# Fitting a minibinder around a tyrosine on an AraC/XylS-type protein

A tyrosine flanked by arginines projects from a helix of our target, a Streptomyces protein with an AraC/XylS-type helix-turn-helix domain. It offers a binder an aromatic ring to cover, with positive charge on either side.

The target sequence, possibly just one domain of the protein: MTEHPQPASRSRQGVIEAIRWTEDHLDQKFNVEDLAIRAHVSRKTFQRHFHAVTGSAPLEWLIARRIDLAKHLLETTNLPIRAVARRSGFHGESLFRYHWRRLMGGTPSAWRTHRSKDQQSA

The starting minibinder, 89 residues long: MSEEEELENLLREAFRKIGKLMRLMLESGETESQDEFILNNPLGRRFLRALDAEEDEELDEETRRELRRGLERLIREVDEEERRFRRRQ

Predicted starting complex, target first:
């Protein structure tokens, strides 16, 4: 017996595709509402399915992914901190430092310095 | 306790208290997002300025003392605002 697609399973697939899109577009400016629109669901439905798929709230997940991109940029470029923030999708250097300290502790500049030392000692 | 450890402890405490006030305001609807709070609330902006000042790894003693005093004042003001907020609820 072939199961018919249900609205809930189609909504879940839309959310999974929005997550995949996000991973390729982290440097762009968008918010959770934009992702819900992309997935063709309400914000409430998006948050429910997103949590089911990832175990995380969408906004916290997005911020964490952007911090991961910033770590990469700090390690692989000499961009000033304001440029790292911008290219990581943060709307300004101050928001970047706020979220960086929240998730990583310390400062982005200190992270870059310590990572350079660790790499040289290998 | 070293001067650097004292500054770090104050930054950690200020961050915790700002976060608590922000969560209360998010839950009540007085702010719509973390970013709105931290960018537009006067206490949030002062905390951002403290974070900007910390970025310089070459902080001299006078600058560290000024930053610590500013953070101590910020913490007191955040505590006062939290108490005001709870009275309104």

That tyrosine is the target's Y98, and its neighbours include R97, R101 and R102. All structures and binding effects here were computed, not measured. Each step mutated the parent, meaning the best binder so far.

## Step 1: I38->R, L39->V, L48->R, E55->P

With I38->R, L39->V, L48->R and E55->P, the binder was predicted to bind more weakly. No reliable pose emerged, so the cause was unclear. In the parent, I38 lay against the target's Y98, L39 grazed L95, L48 met S94, and E55 bonded to R97 and S109. New arginines near a positive surface and a proline in helix 3 were both plausible liabilities.

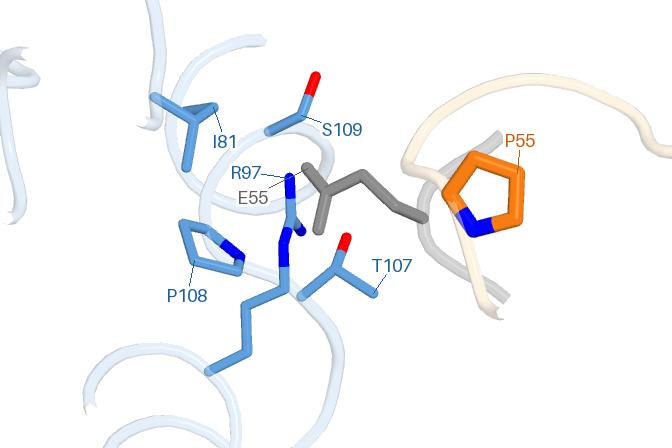
E55->P near the target's R97, T107 and S109, with the old side chain in gray, the new one in orange and target residues in blue. Throughout, dashed lines are the polar contacts of just the one model drawn; a bond that most other predictions lack is treated as absent in the text.

## Step 2: E8->R, F15->Y

E8->R and F15->Y, both in helix 1, weakened predicted binding and left the pose uncertain. E8 had formed a salt bridge with the target's R101, which an arginine would be expected to repel. F15 had rested against Y98 and R102, where an added hydroxyl may have fitted poorly.

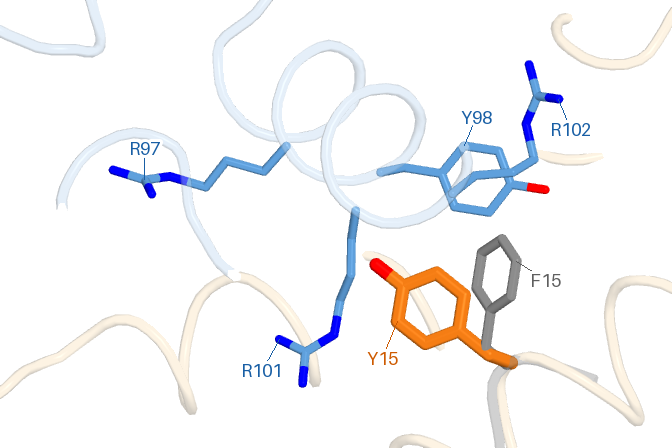
F15->Y beside the target's Y98, R101 and R102.

## Step 3: E55->R

E55->R left predicted binding about the same, and the parent stayed. The arginine only brushed the target's T107, giving up the glutamate's bonds to R97 and S109, and the binder's D52 also lost its salt bridge to R97. A new contact between the binder's D56 and S109 may have compensated, but the contacts did not really explain this tolerance.

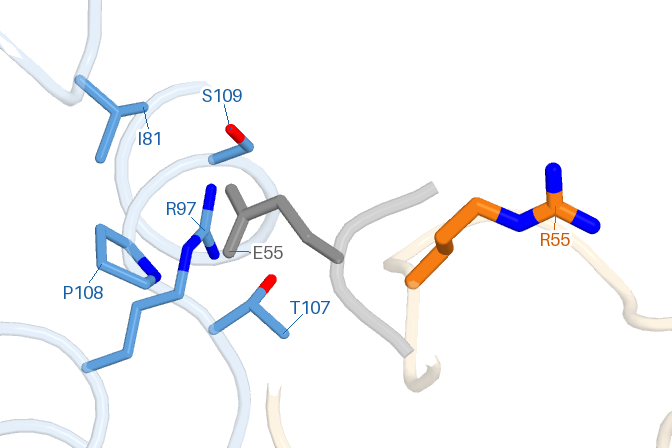
E55->R among the target's R97, T107 and S109.

## Step 4: F15->Y, F47->Y, D52->G, E57->Y

Weaker binding was predicted for F15->Y, F47->Y, D52->G and E57->Y together. The complex could not be modelled with confidence. Both phenylalanines had touched the target's Y98, D52 had paired with R97, and E57 had hydrogen-bonded to the backbone of A110. Glycine removed a charge and may also have loosened helix 3.

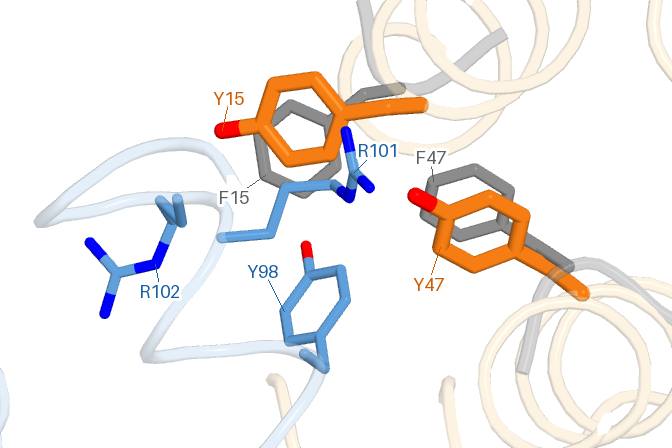
F15->Y and F47->Y around the target's Y98, R101 and R102.

## Step 5: Q34->E

Q34->E was predicted to bind more tightly and became the parent. The glutamine in helix 2 had only skimmed several target residues, including Y98, H99 and R102. Glutamate settled against Y98 and hydrogen-bonded to it. It is a strong hydrogen-bond acceptor, and its charge probably suited the nearby arginines.

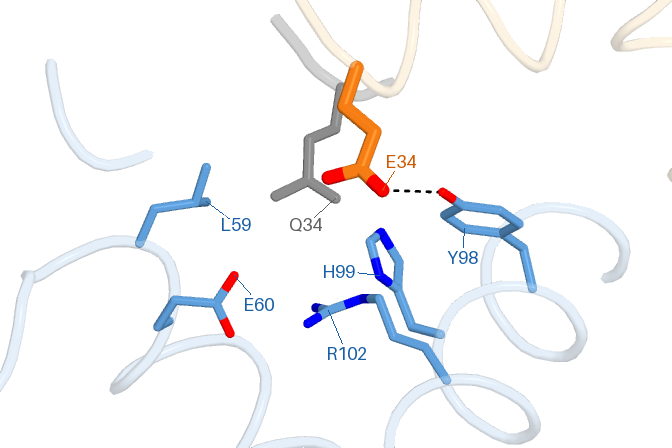
Q34->E near the target's Y98, H99 and R102.

## Step 6: E55->D

E55->D tightened predicted binding and was carried forward. Aspartate kept the salt bridge to the target's R97 and the hydrogen bonds to S109 and its backbone, while adding one to T107. The binder's L51 also gained contact with R97, and D52 with S94. The shorter side chain may have let helix 3 sit closer.

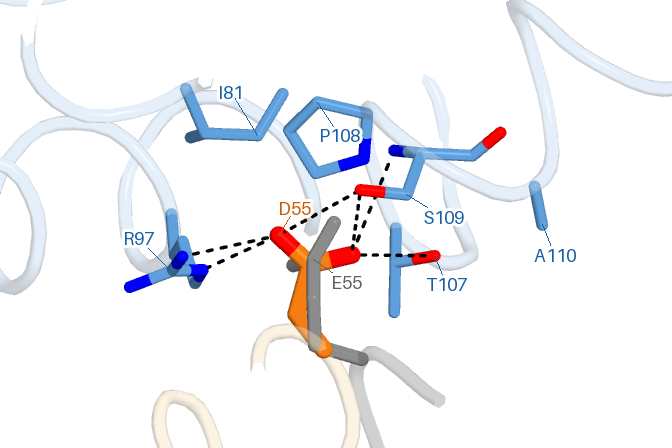
E55->D beside the target's R97, T107 and S109.

## Step 7: L51->V

The L51->V variant was predicted to bind much more weakly. Leucine had reached from helix 3 to the target's R97 and Y98, whereas the variant had no dependable pose. Valine is shorter and less comfortable in helices, and either property could have mattered.

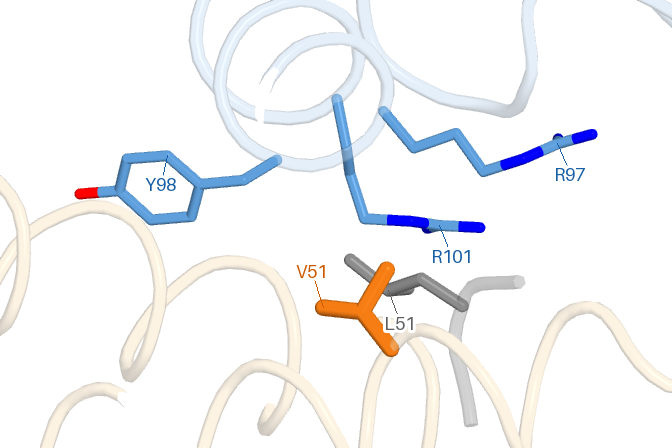
L51->V facing the target's R97, Y98 and R101.

## Step 8: E54->A

Predicted binding weakened with E54->A. The glutamate had formed a salt bridge with the target's R101 and leaned on T107, while alanine scarcely reached R101. The binder's D55 picked up a bridge to R101, but L48, L51 and D52 all lost contacts, suggesting that E54 helped seat helix 3.

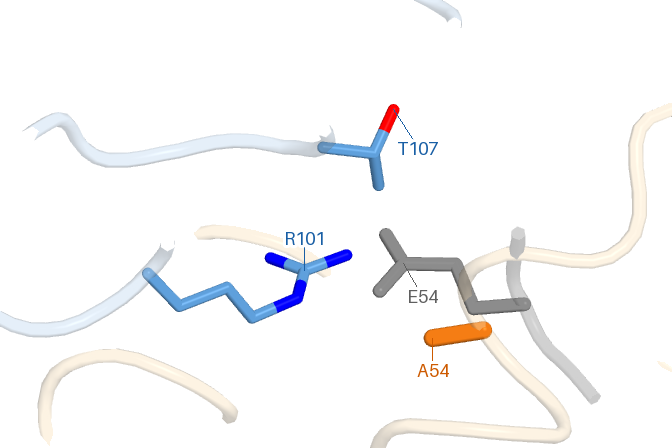
E54->A next to the target's R101 and T107.

## Step 9: D55->N, D56->S

D55->N with D56->S was predicted to bind far more weakly. Asparagine still hydrogen-bonded to the target's R97, but lost the salt bridge and the hydrogen bonds to T107 and S109. Neither loop residue at 56 held a lasting target contact. The broken network was a likely cause, although two acids went at once, and step 3 had tolerated a non-acidic residue at 55.

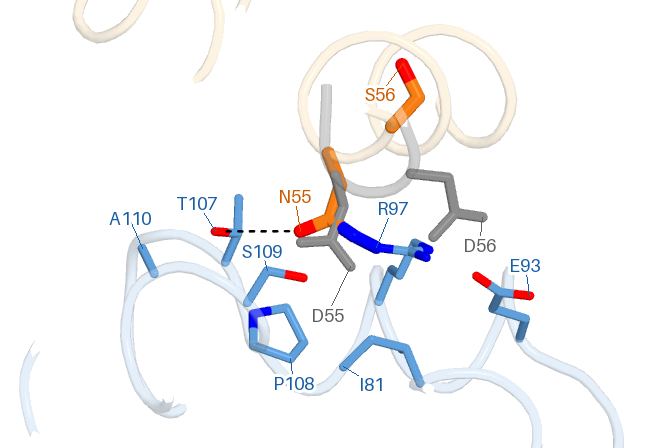
D55->N and D56->S near the target's R97, T107 and S109.

## Step 10: L11->M, D35->E

L11->M and D35->E gave a new parent, predicted to bind more tightly. Methionine lay against the target's R101 as leucine had. E35 kept the contact with L95 but dropped the hydrogen bond to H99, and the binder's L51 now reached R101. Closer packing around that arginine may have helped, though neither mutation was tested alone.

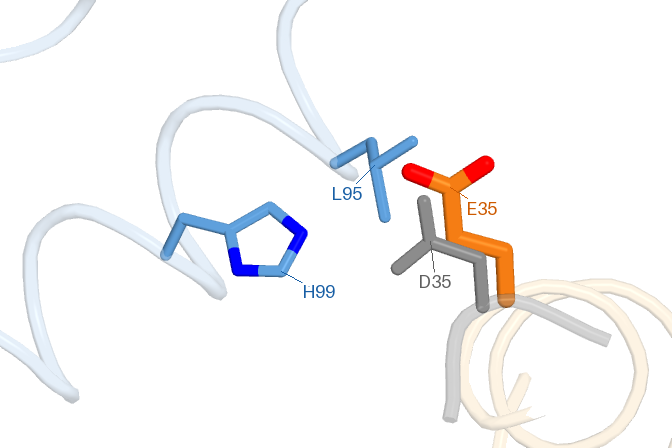
D35->E beside the target's L95 and H99.

## Step 11: R12->D, L51->V

Combining R12->D with L51->V made predicted binding weaker. D12 formed a salt bridge with the target's R101, which R12 had hardly touched. V51, however, kept only R97 and lost Y98 and R101. Together with step 7, this suggested that position 51 needed leucine's reach.

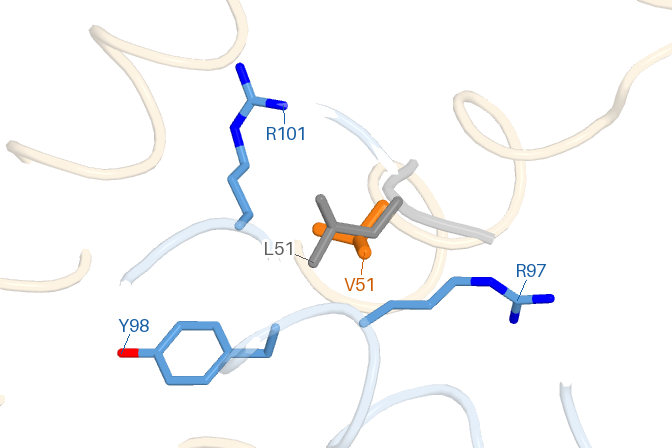
L51->V with the target's R97, Y98 and R101.

## Step 12: F15->N, I38->M, F47->M, D55->E

The variant carrying F15->N, I38->M, F47->M and D55->E was predicted to bind more weakly. N15 hydrogen-bonded to the backbone of the target's Y98 and touched R101, but no longer met R102. M38 reached both L95 and Y98, while M47 left the interface. E55 lacked the hydrogen bond to T107, and the binder's E34 shifted from Y98 to H99. Undoing step 6 probably contributed, as might losing the ring at 15.

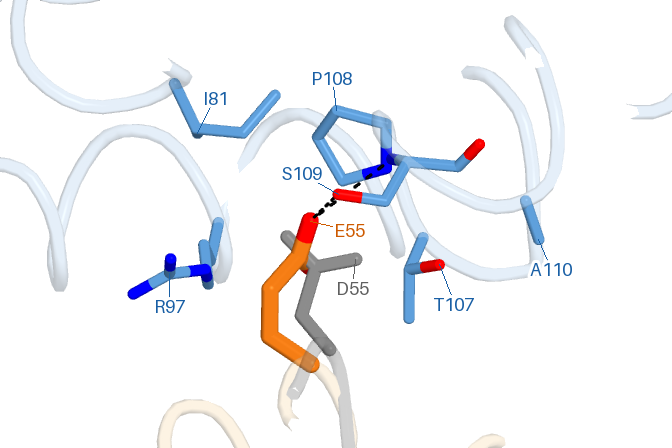
D55->E near the target's R97, T107 and S109.

## Step 13: R68->I

R68->I made no appreciable difference to predicted binding and was not kept. Neither side chain at this helix 4 position made sustained contact with the target.

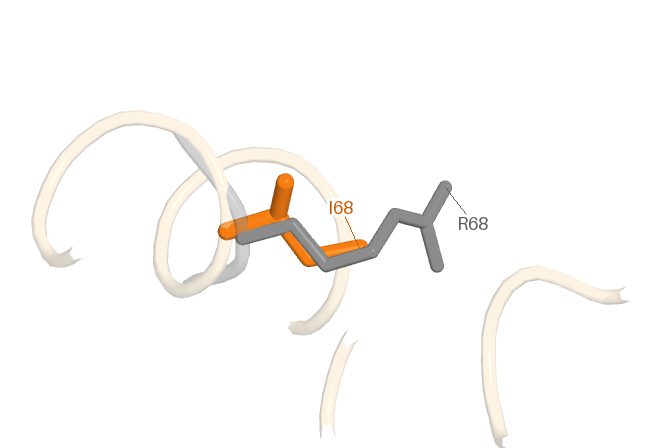
R68->I, with no target residue close enough to draw.

## Step 14: M11->Y, F15->Q, M22->L, E34->D

M11->Y, F15->Q, M22->L and E34->D led to weaker predicted binding. Y11 still met the target's R101, and position 22 still just grazed Y98. But Q15 lost Y98, and the shorter D34 lost both Y98 and the salt bridge that E34 had made with R102 in this parent. Leaving the tyrosine less covered may have been the cost.

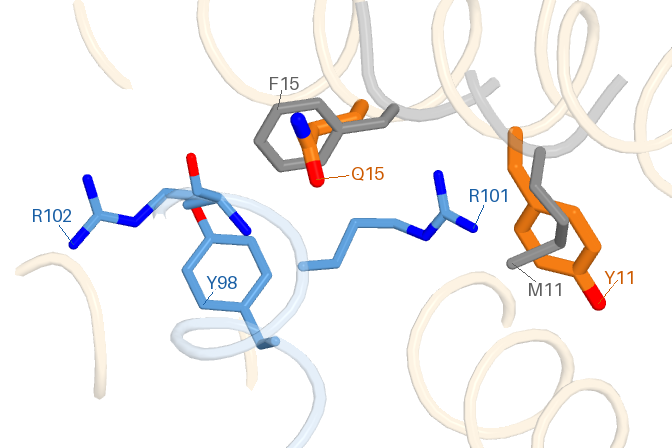
F15->Q and M11->Y beside the target's Y98, R101 and R102.

## Step 15: E8->D, F15->W, E35->Q, L48->V

Far weaker binding was predicted for E8->D, F15->W, E35->Q and L48->V. Without a trustworthy pose, the causes remained guesses. Tryptophan may have crowded the target's Y98 and R102, while the shorter D8 and V48 may have fallen short of R101 and S94. Q35 removed a negative charge beside L95.

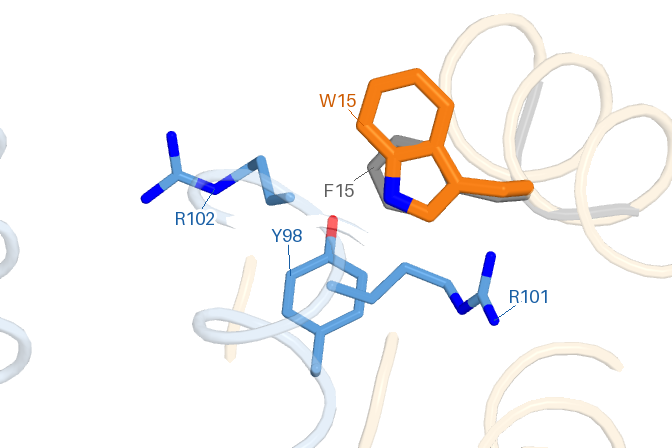
F15->W, laid onto the parent's pose, near the target's Y98, R101 and R102.

## Step 16: R12->D, G19->Q, I38->L, F47->M

The binder with R12->D, G19->Q, I38->L and F47->M was predicted to bind more tightly and replaced the parent. D12 again bridged to the target's R101, and Q19 lightly touched Y98 and R102. L38 spanned L95 and Y98, while the binder's F15 gained R101 and L39 gained L95. These additions apparently outweighed M47 and E34 losing hold of Y98, though no single mutation could be credited.

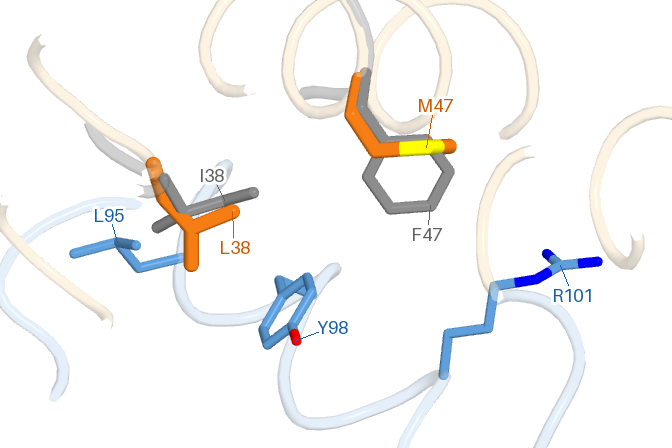
I38->L and F47->M near the target's L95, Y98 and R101.

## The final design

Step 16 gave the best design, with a confidently modelled interface and much tighter predicted binding than the start. It carried L11->M, R12->D, G19->Q, Q34->E, D35->E, I38->L, F47->M and E55->D.

Its sequence: MSEEEELENLMDEAFRKIQKLMRLMLESGETESEEEFLLNNPLGRRMLRALDAEDDEELDEETRRELRRGLERLIREVDEEERRFRRRQ

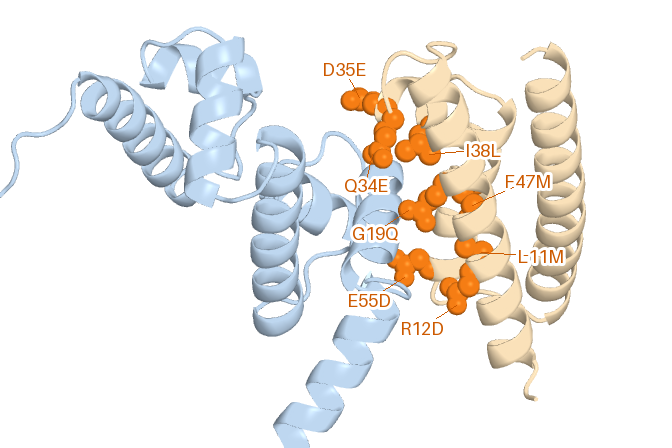
The final complex, with the target in pale blue, the binder in pale orange and side chains that differ from the start as orange spheres.

## What this target wants

The predictions favor hydrophobic side chains around the target's Y98 and L95, supplied by the binder's F15, L38, L39 and L51. M11 rests against R101 and L48 against S94. Leucine at 51 has the most direct support. Every variant replacing F15 did worse, but always alongside other mutations.

Around that core, they favor acids facing the arginines: the binder's E8, D12 and E54 for R101, and D52 and D55 for R97. Aspartate did best at 55, where it also hydrogen-bonded to T107 and S109. Glutamate at 34 helped when introduced, although its Y98 contact did not last.

They argue against shortening L51 or E54, neutralizing D55 and D56 together and, less firmly, replacing F15.